Scientist: The starting design is a nanobody against a PqqD family protein from Hyphomicrobiales. How does it sit?

Target: MSENEVNLSCCLELASKVTLKAMGESEGGVLLKLDSGEMYTVNDTTVAFLETLDGKTTLSDAVGRLHGIFDVDREILESDLTSIAGELLDQKLIRIA

Starting binder: QVQLQESGGGLVQAGGSLTLSCAVSGLSLFLANMGWFRQAPGKEREFVAAINWDGGSTYYTDSVKGRFTISRDNAKNTVFLQMNSLKPEDTAVYYCAASLLETPDGVYDDRSYAYWGQGTQVTVSS

A model of the two together, with the target as the first chain:
Amino acid sequence: MSENEVNLSCCLELASKVTLKAMGESEGGVLLKLDSGEMYTVNDTTVAFLETLDGKTTLSDAVGRLHGIFDVDREILESDLTSIAGELLDQKLIRIA
Amino acid sequence: QVQLQESGGGLVQAGGSLTLSCAVSGLSLFLANMGWFRQAPGKEREFVAAINWDGGSTYYTDSVKGRFTISRDNAKNTVFLQMNSLKPEDTAVYYCAASLLETPDGVYDDRSYAYWGQGTQVTVSS
């Protein structure tokens, strides 16, 4: 599977030694790689997405959960979350469980 | 599939103006940090301007401050670069770029951007 090929049946989780700190409602969040000290800033949608990841929730399930929260077309959210997941995987901030 | 398509390039006389557009498909613009980069012949690609995902912060390289303005229209899913008072030194291929997160490399570094357009040529004649 290529690095940026993610599908709706994938189960995702935070990568080893990566922590998420949400900064509160509408404030986004920070992902920290503990090994390198590298910090990545993410927006509210990405924080909400990351909070669904437990290694058992599929990307499809996460789309459904966020679709219930955000007033956006499901197909658009599906595409957005797939792109978000791809970029997070590429940066080794999340992994496929 | 995320696609970024630049348009609005062309030939313009020094002192003139152009507006570049970057149409984004497959990704909602309000989720993205957007940037413009340019590459002149024989030179490395350099940062021009950026606007963060909430539109509250804009960034410019020093040589374009006061002349260029980055903006976005989320309803049209399009980013703009208004270029005024153009100089021959502005001649380059201009690229639109996008990222869904802020990397430690920051907004000025092209390594921070995951998605890239094909570029549009801007030529400023003296």

Colleague: Every structure and outcome here is computed, with no binding measured. Numbering runs sequentially along each chain, not by an antibody scheme. The binder's CDR1 loop lies against target helix residues T45, S79 and D80, while W53 in CDR2 covers target T41 to N43. CDR3 stretches from helix residues S83, I84, E87 and L88 to the target strand at E38 to T41.

Scientist: The first trial is L31I/S99V. Binder L31 touches target N43, T45 and D80, and binder S99 hydrogen-bonds to target E87. What happens?

Colleague: The pair is computed to be favorable and becomes the baseline. I31 keeps those contacts and adds target I84, while V99 only grazes E87, which binder L100 and Y115 now pack against. Extra packing may outweigh the lost hydrogen bond, though neither swap is isolated.

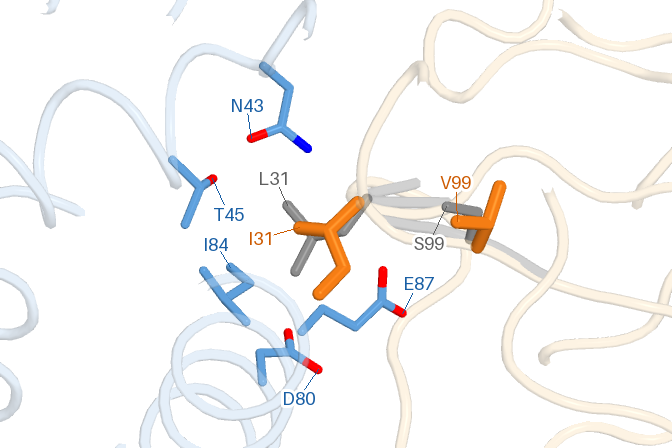
L31I/S99V, with old side chains gray, new ones orange, and target N43, T45, D80, I84 and E87 blue. Only one of the repeated predictions is pictured each time, with dashes for its possible hydrogen bonds; the description keeps to bonds found in a majority of the models.

Scientist: What about L100S/E102Y/T103N? L100 lies on target S83, I84 and E87, E102 pairs backbones with target T41, and T103 touches target Y40.

Colleague: That is a large predicted loss. S100 hydrogen-bonds to E87 but packs only against I84, and binder I31 loses several contacts. The backbone pairing and Y40 contact survive, so reduced helix coverage is a plausible cause.

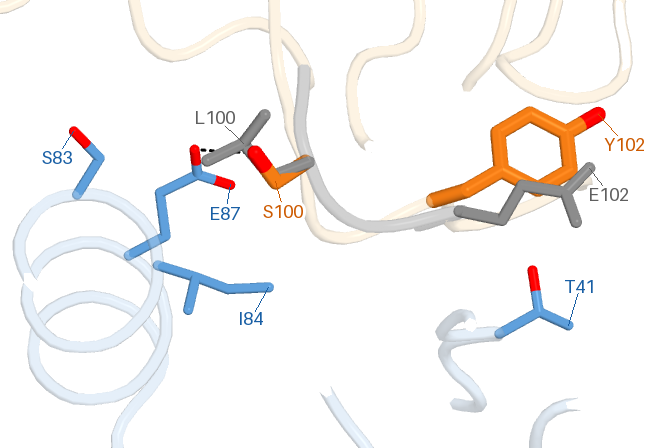
L100S/E102Y beside target T41, S83, I84 and E87.

Scientist: And S28L/P104V? S28 hydrogen-bonds to target D80 through backbone and side chain, and P104 rests on target E38 and Y40.

Colleague: It is predicted to bind much more weakly. The pose shifts, and although V104 pairs backbones with target M39, L28 merely brushes D80. Leucine has no hydroxyl to offer that carboxylate, which may unseat CDR1.

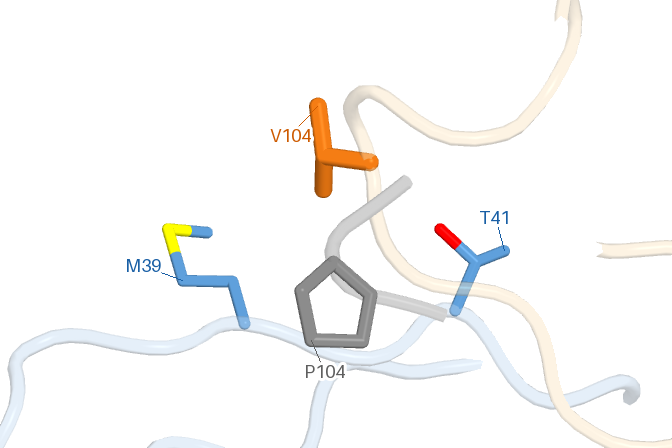
P104V near target M39 and T41, with the old binder laid onto the new pose.

Scientist: Next is L101I/T103R/G106L. L101 sits among target Y40, E87 and L88, T103 touches Y40, and G106 has no steady partner.

Colleague: The calculation favors this set, so it joins the baseline. I101 adds target V42 and a backbone hydrogen bond to E87. R103 keeps Y40 and forms a salt bridge with target E38, while L106 stays unengaged. Both nonpolar fit and charge pairing could contribute.

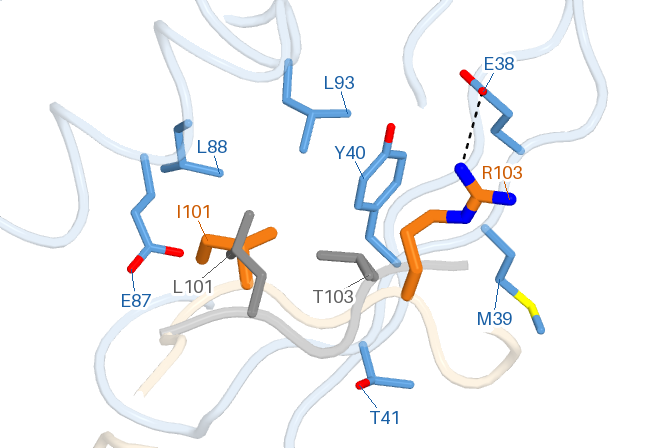
L101I/T103R with target residues including E38, Y40, E87 and L88.

Scientist: How does G26A/L100N fare? The G26 backbone bonds to target S79, and L100 covers target S83, I84 and E87.

Colleague: It is inferior by the score. In a shifted pose, A26 leaves S79 and binder S28 loses its bonds to target D80. N100 hydrogen-bonds to E87 but gives up S83. Either swap might loosen the hold on this helix.

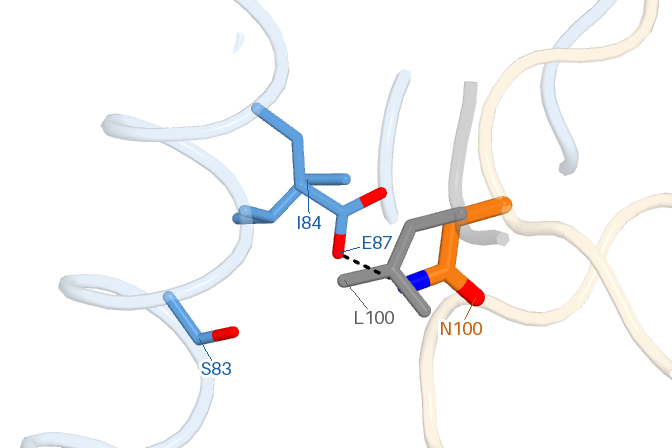
L100N against target S83, I84 and E87.

Scientist: Consider F30L/R103P. F30 skims target T45 and D80, while R103 contacts target Y40 and pairs with E38.

Colleague: This is strongly disfavored by the calculation. L30 just reaches target N43, and P103 keeps only Y40. Losing the salt bridge probably matters, and proline may also constrain the loop awkwardly.

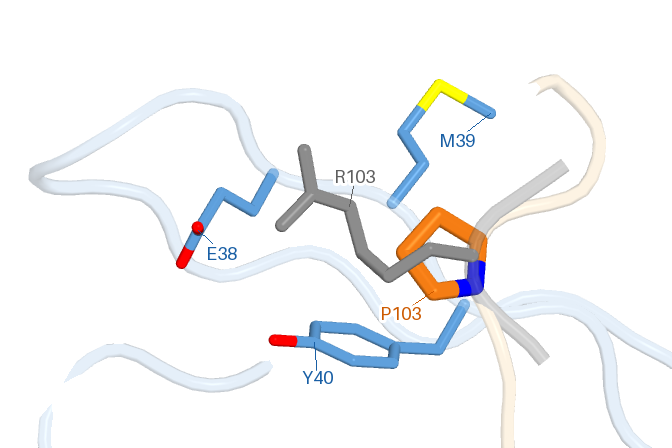
R103P beside target E38, M39 and Y40.

Scientist: What of I31L/L100N/E102K? I31 touches target N43, T45, D80 and I84, L100 covers target S83, I84 and E87, and E102 bonds to target T41.

Colleague: Predicted binding is far weaker. L31 loses I84 and N100 loses S83, whereas K102 preserves the backbone bonds. That suggests thinner helix packing, though the charge reversal cannot be excluded.

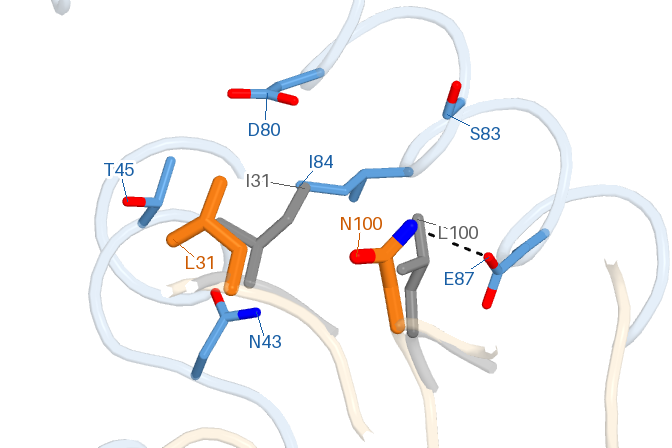
I31L/L100N with target N43, T45, D80, S83, I84 and E87.

Scientist: Then comes D54T/S112G, where neither binder residue has a steady target contact.

Colleague: It is a predicted gain, and both swaps enter the baseline. T54 grazes target S26, G112 remains unengaged, and one bond from binder E102 to target T41 passes from its backbone to its side chain. These small changes do not really explain the gain.

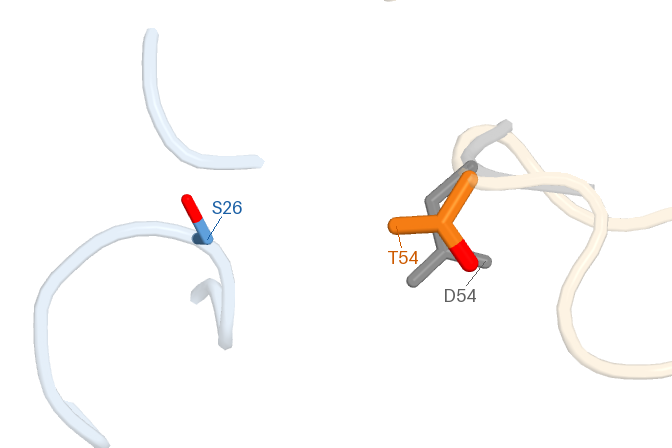
D54T near target S26.

Scientist: And G55D/V99S/E102N? G55 has no regular partner, V99 brushes target E87, and E102 hydrogen-bonds to target T41.

Colleague: The combination is computed to be very unfavorable. N102 retains the T41 bonds, and D55 and S99 make no steady contact. The pose moves and CDR1 loses its original bonds to target S79 and D80, but the local contacts do not reveal why.

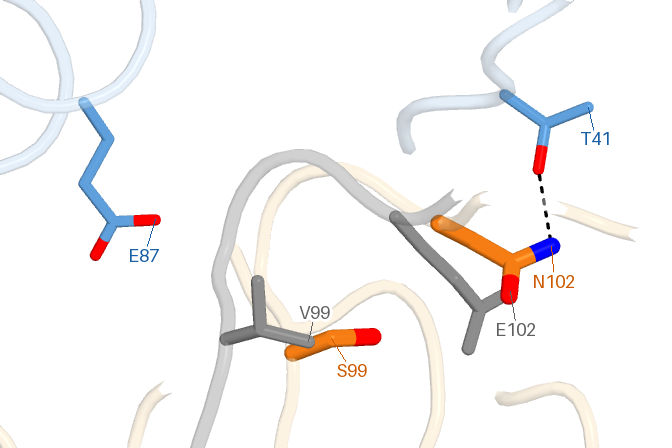
V99S/E102N with target T41 and E87.

Scientist: How about I31Y/W53T/T54L? I31 meets target N43, T45, D80 and I84, W53 covers target G28, N43 and D44, and T54 skims target S26.

Colleague: By the score, it is far inferior. Y31 loses the backbone bond to N43, and T53 hardly reaches that residue, although L54 now leans on it. Threonine probably cannot replace the broad face of tryptophan.

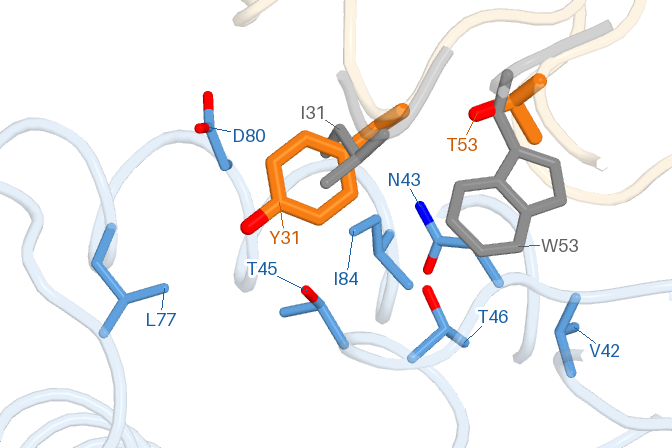
I31Y/W53T among target residues including N43, T45, D80 and I84.

Scientist: Take G26T/L27V. G26 bonds to target S79 through its backbone, and L27 lightly touches target D80 and S83.

Colleague: A large loss is predicted. The binder shifts, T26 leaves S79, V27 only skims target I76 and D80, and binder S28 loses its D80 bonds. Glycine may allow a loop shape that larger residues adopt less easily.

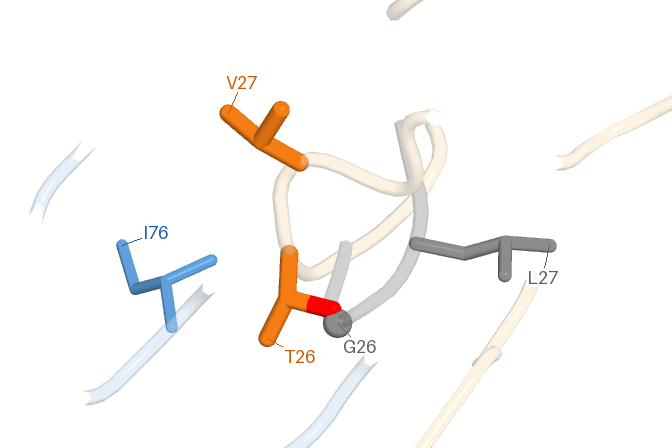
G26T/L27V near target I76, with the old binder laid onto the new pose.

Scientist: What does S28Y/I101Y do? S28 bonds to target D80, and I101 nestles among target Y40, V42, T46, E87 and L88.

Colleague: The calculation heavily disfavors it. In an altered pose, Y28 leaves D80 and grazes target V72. Y101 reaches target Q91 but loses V42, T46 and the backbone bond to E87. The rings may be too bulky for these sites.

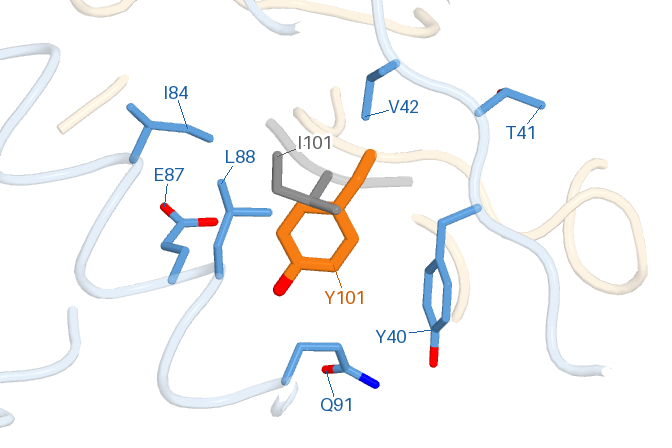
I101Y with target residues including Y40, V42, E87, L88 and Q91.

Scientist: And L100W/I101D? L100 lies on target S83, I84 and E87, and I101 sits between that helix and target Y40 and V42.

Colleague: It is predicted to bind far more weakly. No reliable pose emerges, so new contacts cannot be assigned. Burying aspartate among largely nonpolar neighbors would probably be costly, and tryptophan might crowd the helix.

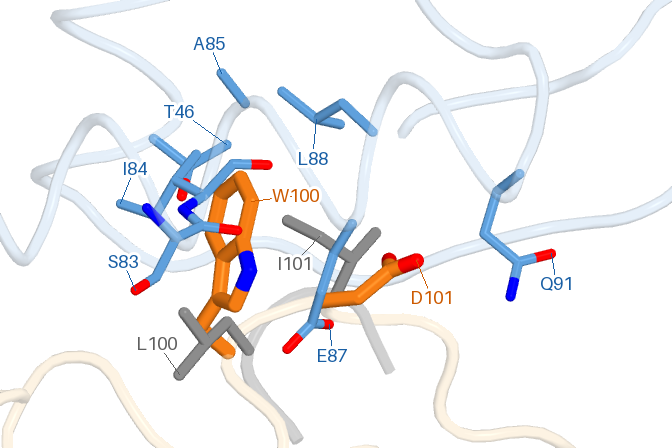
L100W/I101D laid onto the earlier pose, near target residues including S83, I84, E87 and L88.

Scientist: Next is F30S/R111E. F30 brushes target T45, and R111 has no lasting contact.

Colleague: The score is essentially unchanged, so the baseline stays. Neither new residue engages the target, and binder I31 loses some packing on target N43 and T45. Both swapped positions appear peripheral.

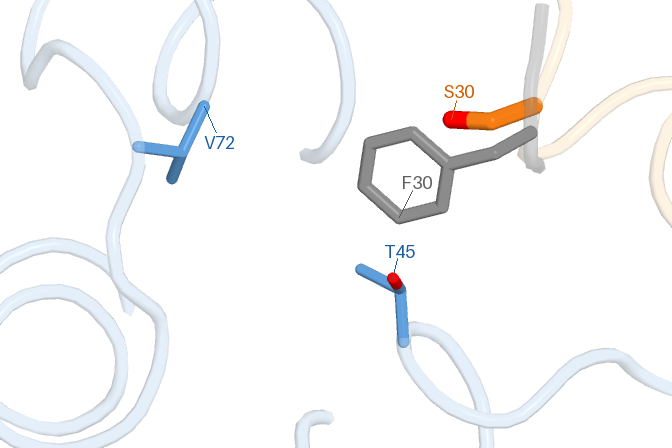
F30S near target T45 and V72.

Scientist: What about S28M/L100K/Y115F? S28 bonds to target D80, L100 covers target S83, I84 and E87, and Y115 skims S83 and E87.

Colleague: This is computed to be highly unfavorable. K100 gains a hydrogen bond to S83 and a salt bridge with E87, which F115 still grazes. However, the pose shifts and M28 abandons D80, so the new polar contacts apparently cannot offset a displaced CDR1.

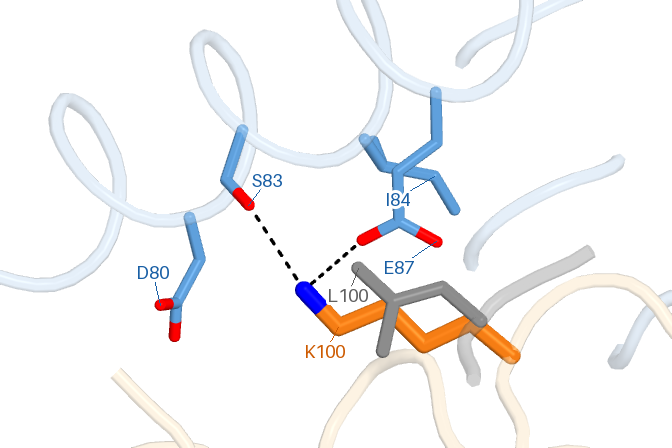
L100K against target D80, S83, I84 and E87.

Scientist: How does L27K/P104A/A114R compare? L27 brushes target D80 and S83, P104 rests on target M39 and T41, and A114 touches target E87.

Colleague: It is predicted to bind more weakly. Yet K27 hydrogen-bonds to target S79 and S83, A104 pairs backbones with M39, and R114 forms a salt bridge with target D90. These contacts do not explain the loss, though giving up proline's rigidity might contribute.

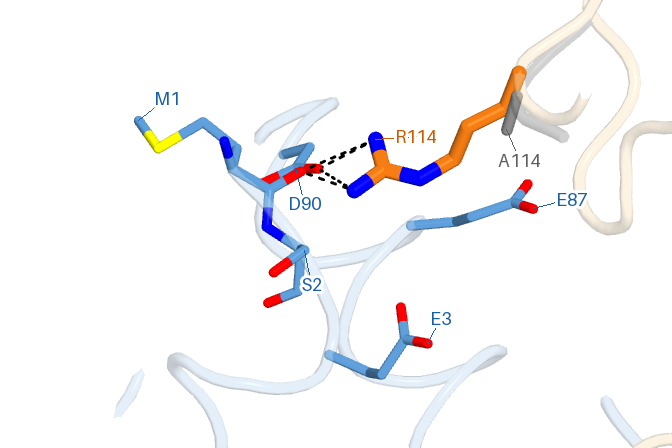
A114R with target residues including E87 and D90.

Scientist: Consider I101K/E102S/A114Y. I101 contacts target Y40, V42, T46, E87 and L88, E102 bonds to target T41, and A114 touches E87.

Colleague: The predicted loss is large, and the binder cannot be placed with confidence. As with aspartate, a charge at binder position 101 may be poorly accommodated, but both come with other swaps.

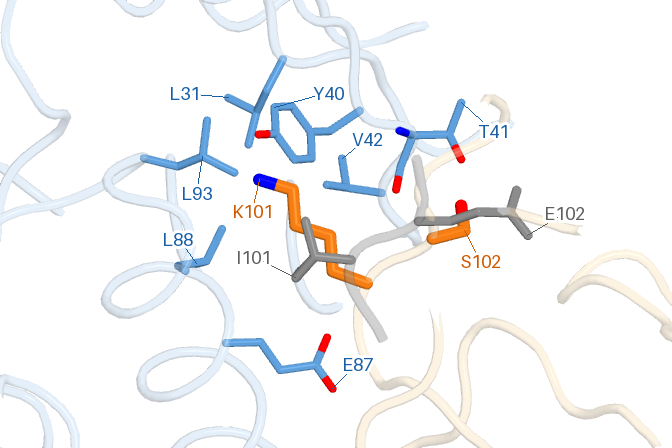
I101K/E102S laid onto the earlier pose, near target residues including Y40, T41, V42 and L88.

Scientist: And S28R/T54L/Y115I? S28 bonds to target D80, T54 grazes target S26, and Y115 skims target S83 and E87.

Colleague: It is much inferior by the score. R28 lies against target I76 and keeps the backbone bond to D80, but forms no salt bridge. L54 and I115 lack steady contacts. Serine's short reach may suit D80 better than a long, charged chain.

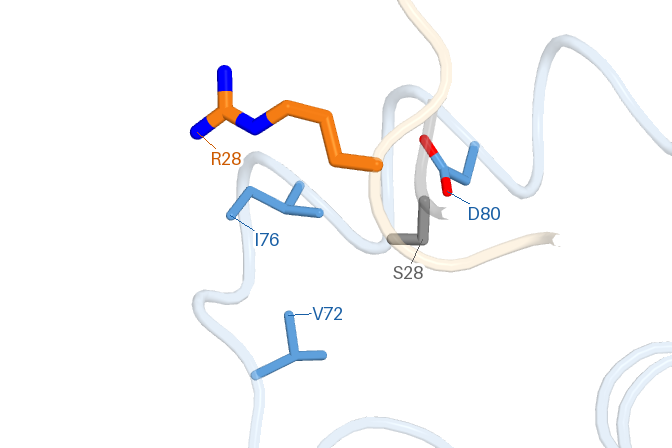
S28R beside target V72, I76 and D80.

Scientist: What happens with G26F/W53F/A114L? G26 bonds to target S79, W53 covers target G28, N43 and D44, and A114 touches target E87.

Colleague: The calculation disfavors it. F26 and L114 preserve the existing contacts, but F53 keeps only N43. The smaller ring's reduced coverage is a plausible cause.

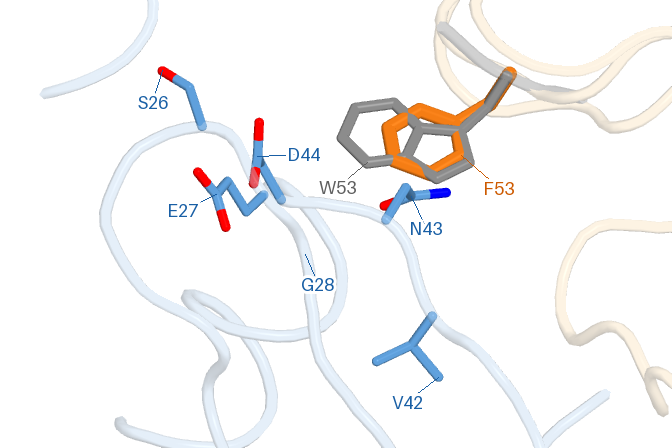
W53F with target residues including G28, N43 and D44.

Scientist: Which design is best overall?

Colleague: The one carrying L31I/D54T/S99V/L101I/T103R/G106L/S112G. It is predicted to bind much more tightly than the start, with a confidently modelled interface.

Final binder: QVQLQESGGGLVQAGGSLTLSCAVSGLSLFIANMGWFRQAPGKEREFVAAINWTGGSTYYTDSVKGRFTISRDNAKNTVFLQMNSLKPEDTAVYYCAAVLIERPDLVYDDRGYAYWGQGTQVTVSS

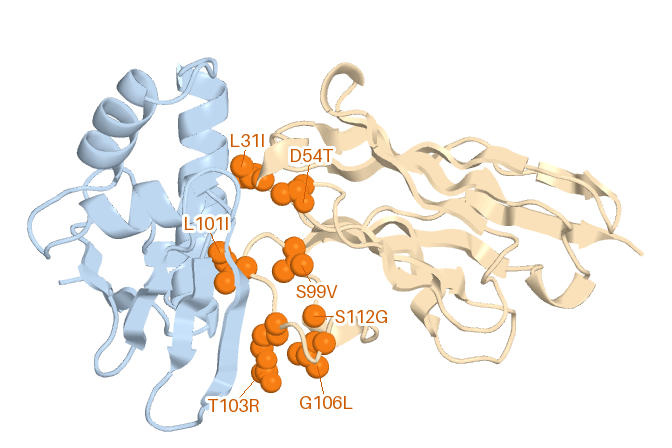
The final complex, with the target pale blue, the binder pale orange, and side chains that differ from the start as orange spheres.

Scientist: So what does this target want from a binder?

Colleague: The predictions favor medium-sized aliphatic side chains at the center: binder I31 and L100 against target I84, and binder I101 among target Y40, V42 and L88. Around them, they favor glycine at binder 26 and serine at binder 28, bonding to target S79 and D80, and a broad aromatic at binder 53 over target N43. Along the target strand, binder 102 pairs backbones with T41, and an arginine at binder 103 complements E38.

Because the swaps come in groups, each preference is an inference. Still, the predictions argue against bulk at binder 26 or 28, polar replacements at 100, charge or a large ring at 101, and a smaller side chain at 53. They favor preserving these contacts over adding salt bridges at their expense.